# Shaping a Minibinder to a DUF4426 Domain

A glutamate on one strand of the target, the DUF4426 domain-containing protein of Pseudoxanthomonas dokdonensis, sits in a cluster of hydrogen bonds with the starting design, a 71-residue minibinder.

Target sequence: MLTAGLLTAGLLTACSGEQAATPAQYLPPAEAQSRFGDIIVRYNALPTLSLAEATAADSGLPRDADTAMVIVAVRRQTGSEELPQAASVTGVASDLSGKRQPIAFRDIAVAGYQDHVGQVTVSRNDHLRFELQVTVEGKTHRVQFDRGF

Starting binder: GKEIDVELEEDEDSDYIYIHFGSETYRFPKPESKSIMEYARAIVEKMRKAKSLKEAYTLLAAFMGIVPLAN

In silico complex, binder last:
């Protein structure tokens, strides 16, 4: 009965099959925005393991614990609405030892909204400080935040 | 067809919306902003028509960067 070799094999299979869902709810919300007048900059960094396991095909995103996606969305507040706002974004991530990584952002356009997505390398149990420069209509705003991985 | 399996569920009796991406479900507080709801609908439509799973996951992550998951 305790030669549950079948149970052990089943447990291993179950563990690998179900863990993909857990990282998707890792977002206990820290502050994830900065405001500069009517400009709202929303930001986050998500481990790539928080994404569902892709079927087969190369997703292009590294599916390991060493990578996080950085998202930046720039909006303009008008009343209760957040409208699209064109911006350029540059940034650097630094770990606790002072090792710096430039972040190569690319733009994603959806229905007139512009978002900026980059990748960073993270170590296990890492803490990264992000320093972003967000330029809107020729004015540069600095955004800083920290995330643990 | 060949569209990626994505659906946006707007629960009229709940303070939540849901994005169903294949076998995974992501729950979000229902945005009070009309423009954020329009963005959510546009994200899901673009995910369904994405040319790759990478594009679809990137779109979902962009939305998750704006609206945090519900507890």
């Amino acid at each position: 009965m305790l030669t549950a070799g079948l149970l052990t094999a089943g447990l291993l299979t179950a563990c690998s099959g179900e863990q993909a869902a857990t990282p998707a709810q890792y977002l206990p919300p820290a502050e994830a925005q900065s405001r500069f007048g009517d400009i709202i900059v929303r930001y986050n960094a998500l481990p790539t393991l928080s994404l569902a396991e892709a079927t087969a095909a190369d997703s292009g995103l590294p599916r390991d614990a060493d990578t996080a996606m950085v998202i930046v969305a720039v909006r303009r507040q008008t009343g209760s609405e957040e409208l699209p706002q064109a911006a350029s974004v540059t940034g650097v991530a630094s770990d606790l030892s002072g090792k710096r990584q430039p972040i190569a952002f690319r733009d994603i356009a959806v229905a007139g909204y512009q978002d900026h997505v980059g990748q960073v390398t993270v170590s296990r149990n890492d803490h990264l400080r992000f320093e972003l420069q967000v330029t809107v209509e020729g004015k540069t705003h600095r955004v800083q935040f920290d995330r643990g991985f | 067809g060949k569209e990626i399996d994505v659906e946006l569920e707007e629960d009229e009796d709940s303070d939540y919306i849901y994005i169903h991406f294949g076998s995974e479900t992501y729950r979000f507080p229902k945005p009070e902003s009309k423009s954020i709801m329009e963005y959510a609908r546009a994200i899901v439509e673009k995910m369904r028509k994405a040319k790759s799973l990478k594009e679809a996951y990137t779109l979902l992550a962009a939305f998750m960067g704006i609206v945090p998951l519900a507890n």

That glutamate is Glu81, held by binder Ser33, Lys34 and Ser35 where the first helix begins. Farther along, binder Tyr39, Ile43 and Lys46 meet target Val110, while the second helix lies near target Arg42, Met69 and Ala73. All structures and outcomes here are computed, and none has been checked by experiment. Each design is built from, and compared with, the best design so far.

## The helices and their approach to the sheet

With I66S, in the binder's second helix, predicted binding is greatly improved. Isoleucine lay against target Arg42 and Ala73, whereas serine hydrogen bonds to Arg75. The binder shifts, bringing its Ile36 against target Tyr113 and its Pro68 against Arg42. A small polar residue probably settles more easily between these arginines. The replacement is kept.

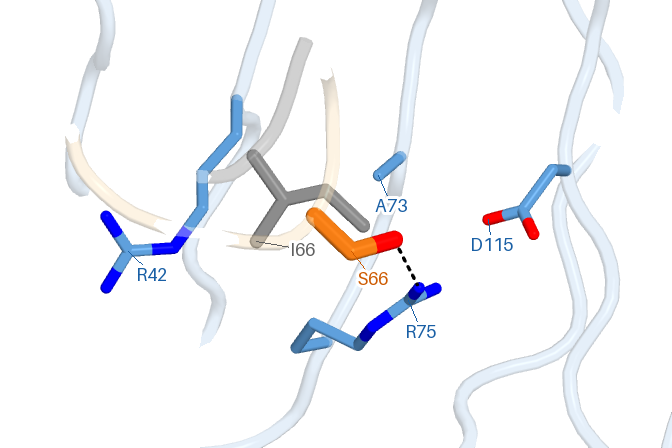
I66S near target Arg42, Ala73, Arg75 and Asp115, with the old side chain gray, the new one orange and target residues blue. The close-ups each come from a single predicted structure, whose polar contacts are dashed; the text goes by what most predictions agree on, which may be fewer bonds.

S33Y, in the loop before the first helix, ranks lower. Serine hydrogen bonds to target Glu81 and the backbone of Glu82. Tyrosine rests along Ser80, Glu81 and Glu82 without those bonds, and binder Lys34 loses its backbone bond to Glu81. Broader contact appears to be a poor exchange for a short, well-placed hydroxyl, so Ser33 stays.

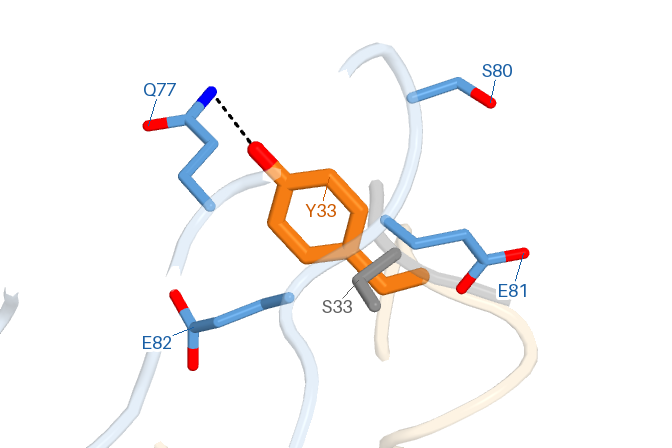
S33Y beside target Ser80, Glu81 and Glu82.

The calculation favors A62V, in the second helix. Both side chains touch target Asp115, but valine offers more nonpolar surface near Ile71 and Val117, which may fill the space better. Binder Ala61 and Met64 gain contacts with target Met69 and Tyr26, respectively. Val62 is carried forward. Binder Ser66 loses its bond to Arg75, so that bond is evidently dispensable.

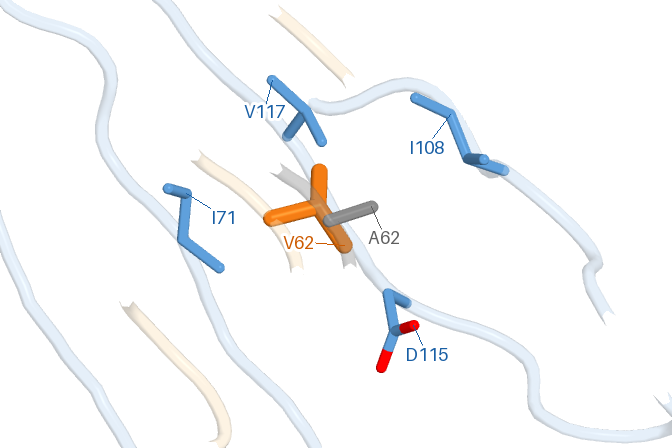
A62V among target Ile71, Ile108, Asp115 and Val117.

## The binder's third strand and the end of its second helix

Y26S, in the binder's third strand, leaves predicted binding unchanged. The tyrosine touches target Leu51 and the serine has no steady partner, suggesting that this contact contributes little. Tyrosine is retained.

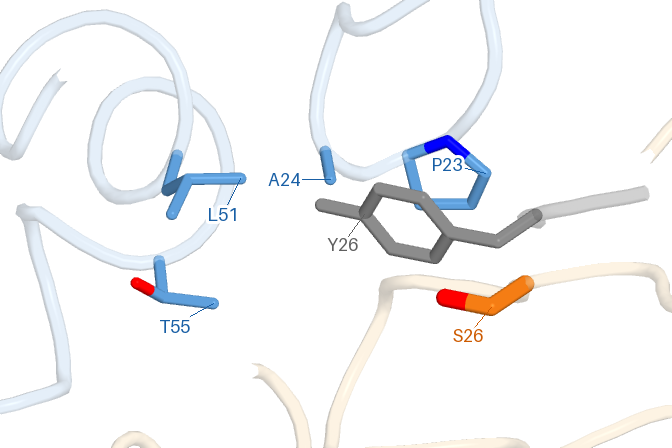
Binder Y26S near target Pro23, Ala24, Leu51 and Thr55.

The double replacement G65I/V67A ranks higher. Gly65, in the second helix, only skims the target sheet, while isoleucine reaches Tyr43, Asn44, Leu46 and Ile71. In the following loop, alanine gives up valine's faint contact with Arg42. Binder Val62 now meets Ile71, and binder Thr25 touches target Pro23 and pairs backbones with Ala24. Covering a largely nonpolar patch with isoleucine is a plausible explanation, but neither replacement is tested alone. Both join the best design so far.

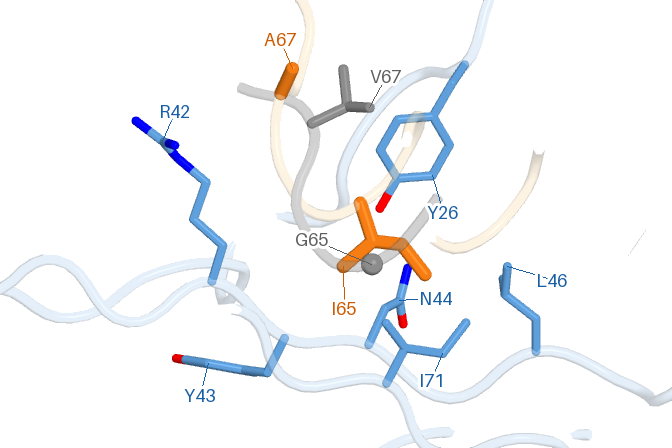
G65I/V67A with target Arg42, Tyr43, Asn44, Leu46 and Ile71.

T25S, in the third strand, makes no appreciable difference to the ranking. Serine only grazes target Pro23 and Ala24, giving up threonine's closer contact and backbone bond. That pairing seems to add little, and Thr25 remains.

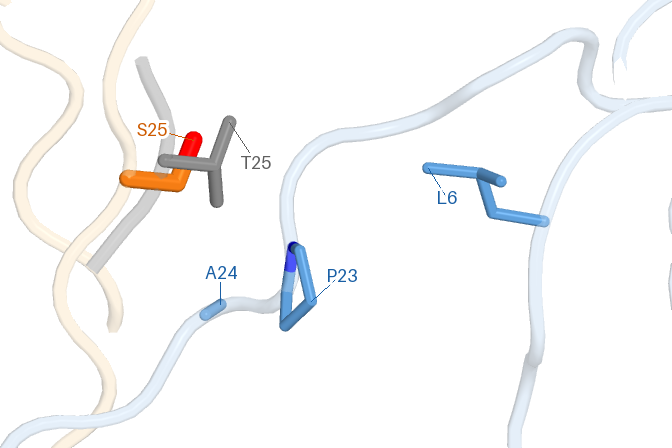
T25S beside target Leu6, Pro23 and Ala24.

## The rim of the interface

Predicted binding is also unchanged by S23A. Neither residue at this binder loop position has a steady target contact, so the hydroxyl has no evident role in the interface. The replacement is not adopted.

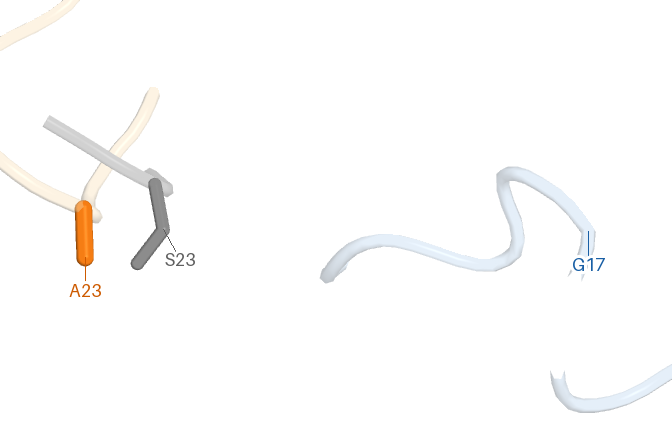
S23A near target Gly17.

Y18F, in the binder's second strand, ranks about the same. Removing the hydroxyl costs the ring its contact with target Pro23, another sign that this target loop offers little grip. Tyr18 stays.

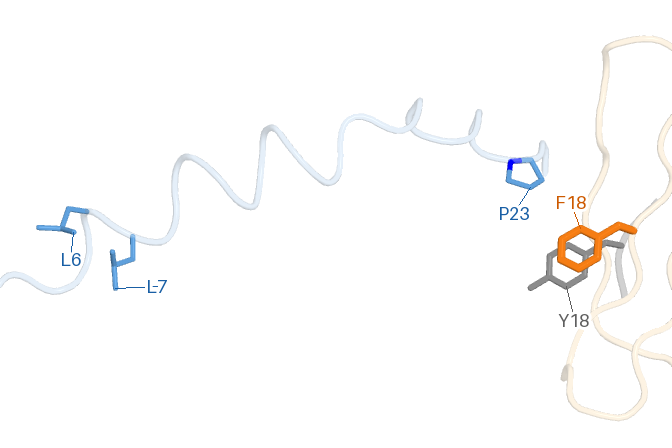
Y18F near target Leu6, Leu7 and Pro23.

L69D, in the binder's tail, is neither favored nor disfavored. Leucine brushes target Tyr26 and Pro28, and aspartate finds no lasting partner. The charge is presumably tolerated because it can stay in water. Leucine is retained.

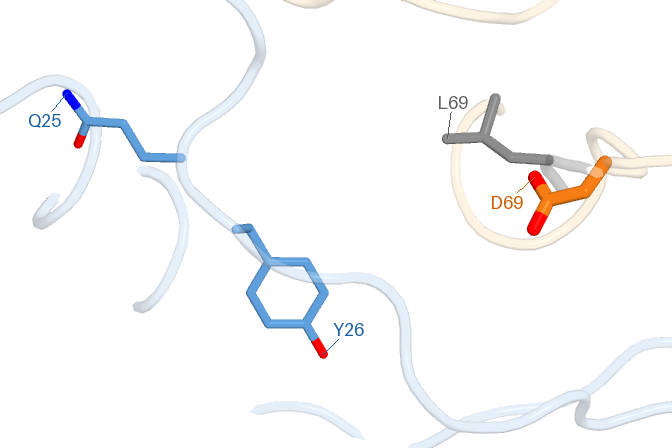
L69D near target Gln25 and Tyr26.

## Along the sheet and its neighboring loops

S66W, in the second helix, sharply reduces predicted binding. Ser66 at this stage hydrogen bonds through its backbone to target Arg42. Tryptophan lacks that bond and lies against Arg75 and Tyr113, while the binder's third strand loses contacts with Pro23 and Ala24. Since serine also outranks isoleucine here, bulk probably keeps the helix from seating well. Ser66 is kept.

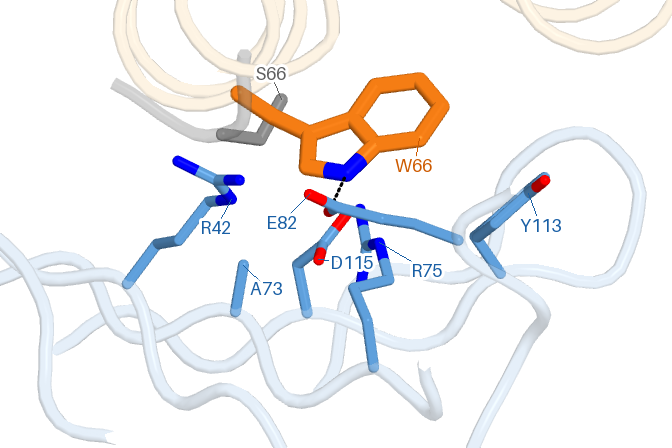
S66W among target Arg42, Arg75, Glu82 and Tyr113.

D13S leaves the ranking essentially where it was. This binder loop position makes no steady target contact with either residue, so its charge seems unimportant. Asp13 remains.

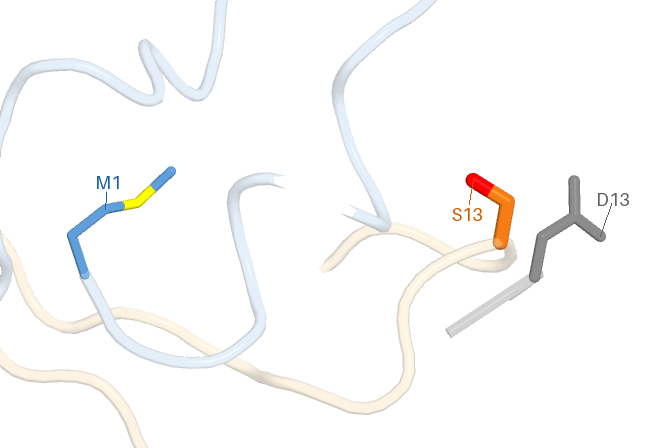
D13S near target Met1.

With S23G, predicted binding is unchanged. Glycine, like serine, has no steady partner, but the binder shifts and its Thr25 and Tyr26 lose their contacts with target Pro23 and Ala24. Those contacts can therefore disappear without a clear penalty. Serine stays.

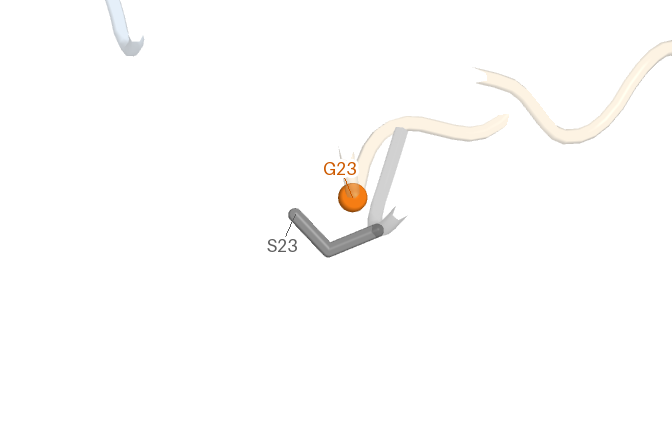
S23G, with the old binder laid onto the new pose and no target residue close enough to draw.

A42Y, in the binder's first helix, is strongly disfavored by the calculation. Alanine sits lightly against target Val110 and Ala111. Tyrosine presses on both, the binder moves, and its third strand loses backbone bonds to Ala24. The ring probably needs more room than the helix has here, and it is not carried forward.

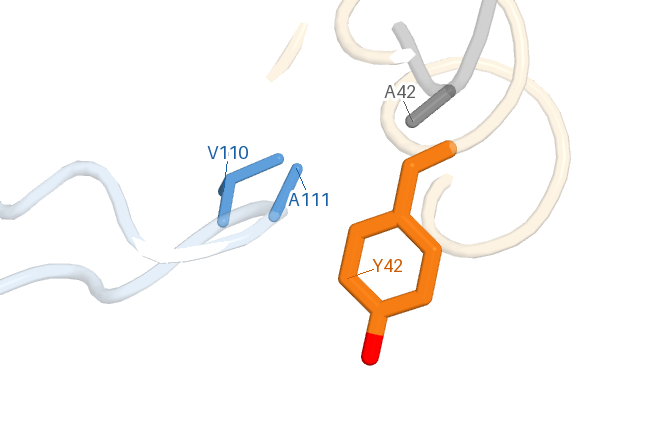
A42Y facing target Val110 and Ala111.

L69P, in the tail, improves predicted binding. Leucine's glancing contacts with target Tyr26 and Pro28 give way to equally light ones with Gln33 and Arg42, which hardly explains the gain. Proline may restrain the tail in a way that leucine and aspartate cannot. This becomes the best design so far.

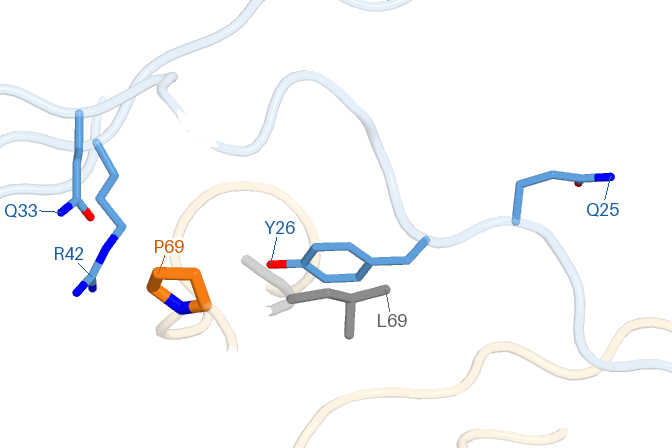
L69P near target Gln25, Tyr26, Gln33 and Arg42.

A42E, in the first helix, ranks far lower. Glutamate reaches beyond alanine's light contact to hydrogen bond with the backbone of target Ala111. The binder shifts, and although its Glu55 gains a salt bridge to target Arg106, its Ser33 loses hold of Glu81. Both an aromatic and an acidic residue thus displace the binder from this position, pointing to size as the shared problem. Ala42 is retained.

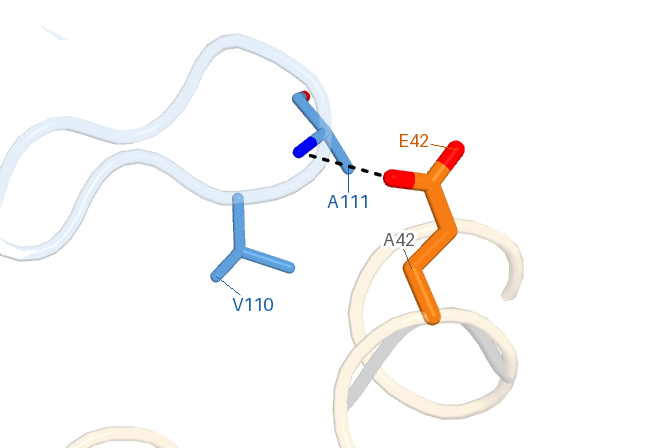
A42E beside target Val110 and Ala111, with the old binder laid onto the new pose.

For R27Q/P68G, predicted binding is reduced. In the third strand, glutamine contacts target Gln25 where arginine only skirted Pro23, Ala24 and Tyr26. In the tail, glycine gives up proline's contact with Glu82 and merely grazes Pro28 and Arg42. A looser tail could be responsible, but the two effects cannot be separated. Neither replacement is kept.

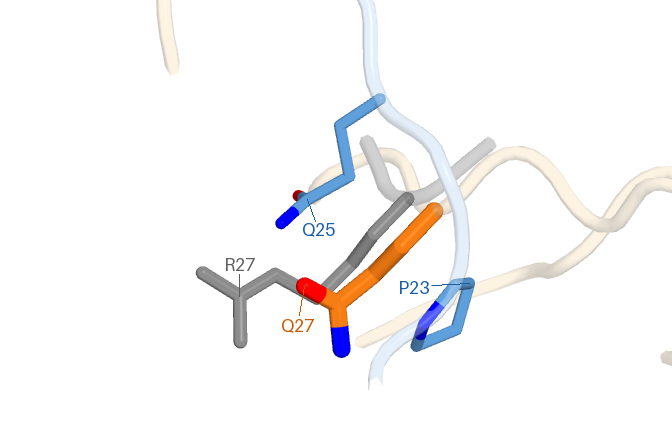
R27Q near target Pro23 and Gln25.

## What the target asks of a binder

The best design overall carries A62V/G65I/I66S/V67A/L69P. It ranks far higher than the start, and its interface is predicted with confidence.

Final binder: GKEIDVELEEDEDSDYIYIHFGSETYRFPKPESKSIMEYARAIVEKMRKAKSLKEAYTLLAVFMISAPPAN

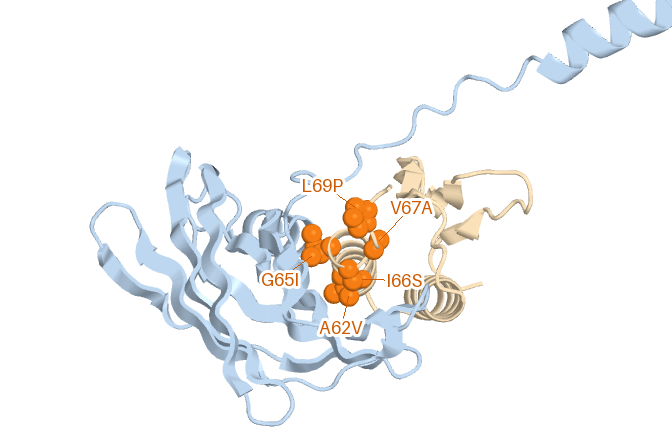
The final complex, with the target pale blue, the binder pale orange and the side chains that differ from the start as orange spheres.

The predictions favor a binder that seats both helices closely against the target. At the start of the first helix, the short hydroxyl side chains of Ser33 and Ser35 join the backbone in holding target Glu81. Binder Tyr39 hydrogen bonds to target Arg75 and Asp115 and, with Ile43 and Lys46, covers Val110, although these three binder positions are never varied.

On the second helix, the favored designs have branched nonpolar residues: Val62 against target Ile71 and Asp115, and Ile65, introduced together with Ala67, over Tyr43, Asn44, Leu46 and Ile71. Position 66 is best served by a small residue, with serine's backbone bonding to target Arg42. Proline is favored at 69 and possibly at 68. The single replacements at binder positions 13, 18, 23, 25 and 26 matter little.

The calculations argue against large side chains at binder positions 42 and 66, and against trading the hydrogen bonds of Ser33 for an aromatic ring, even when the larger residue makes new contacts of its own.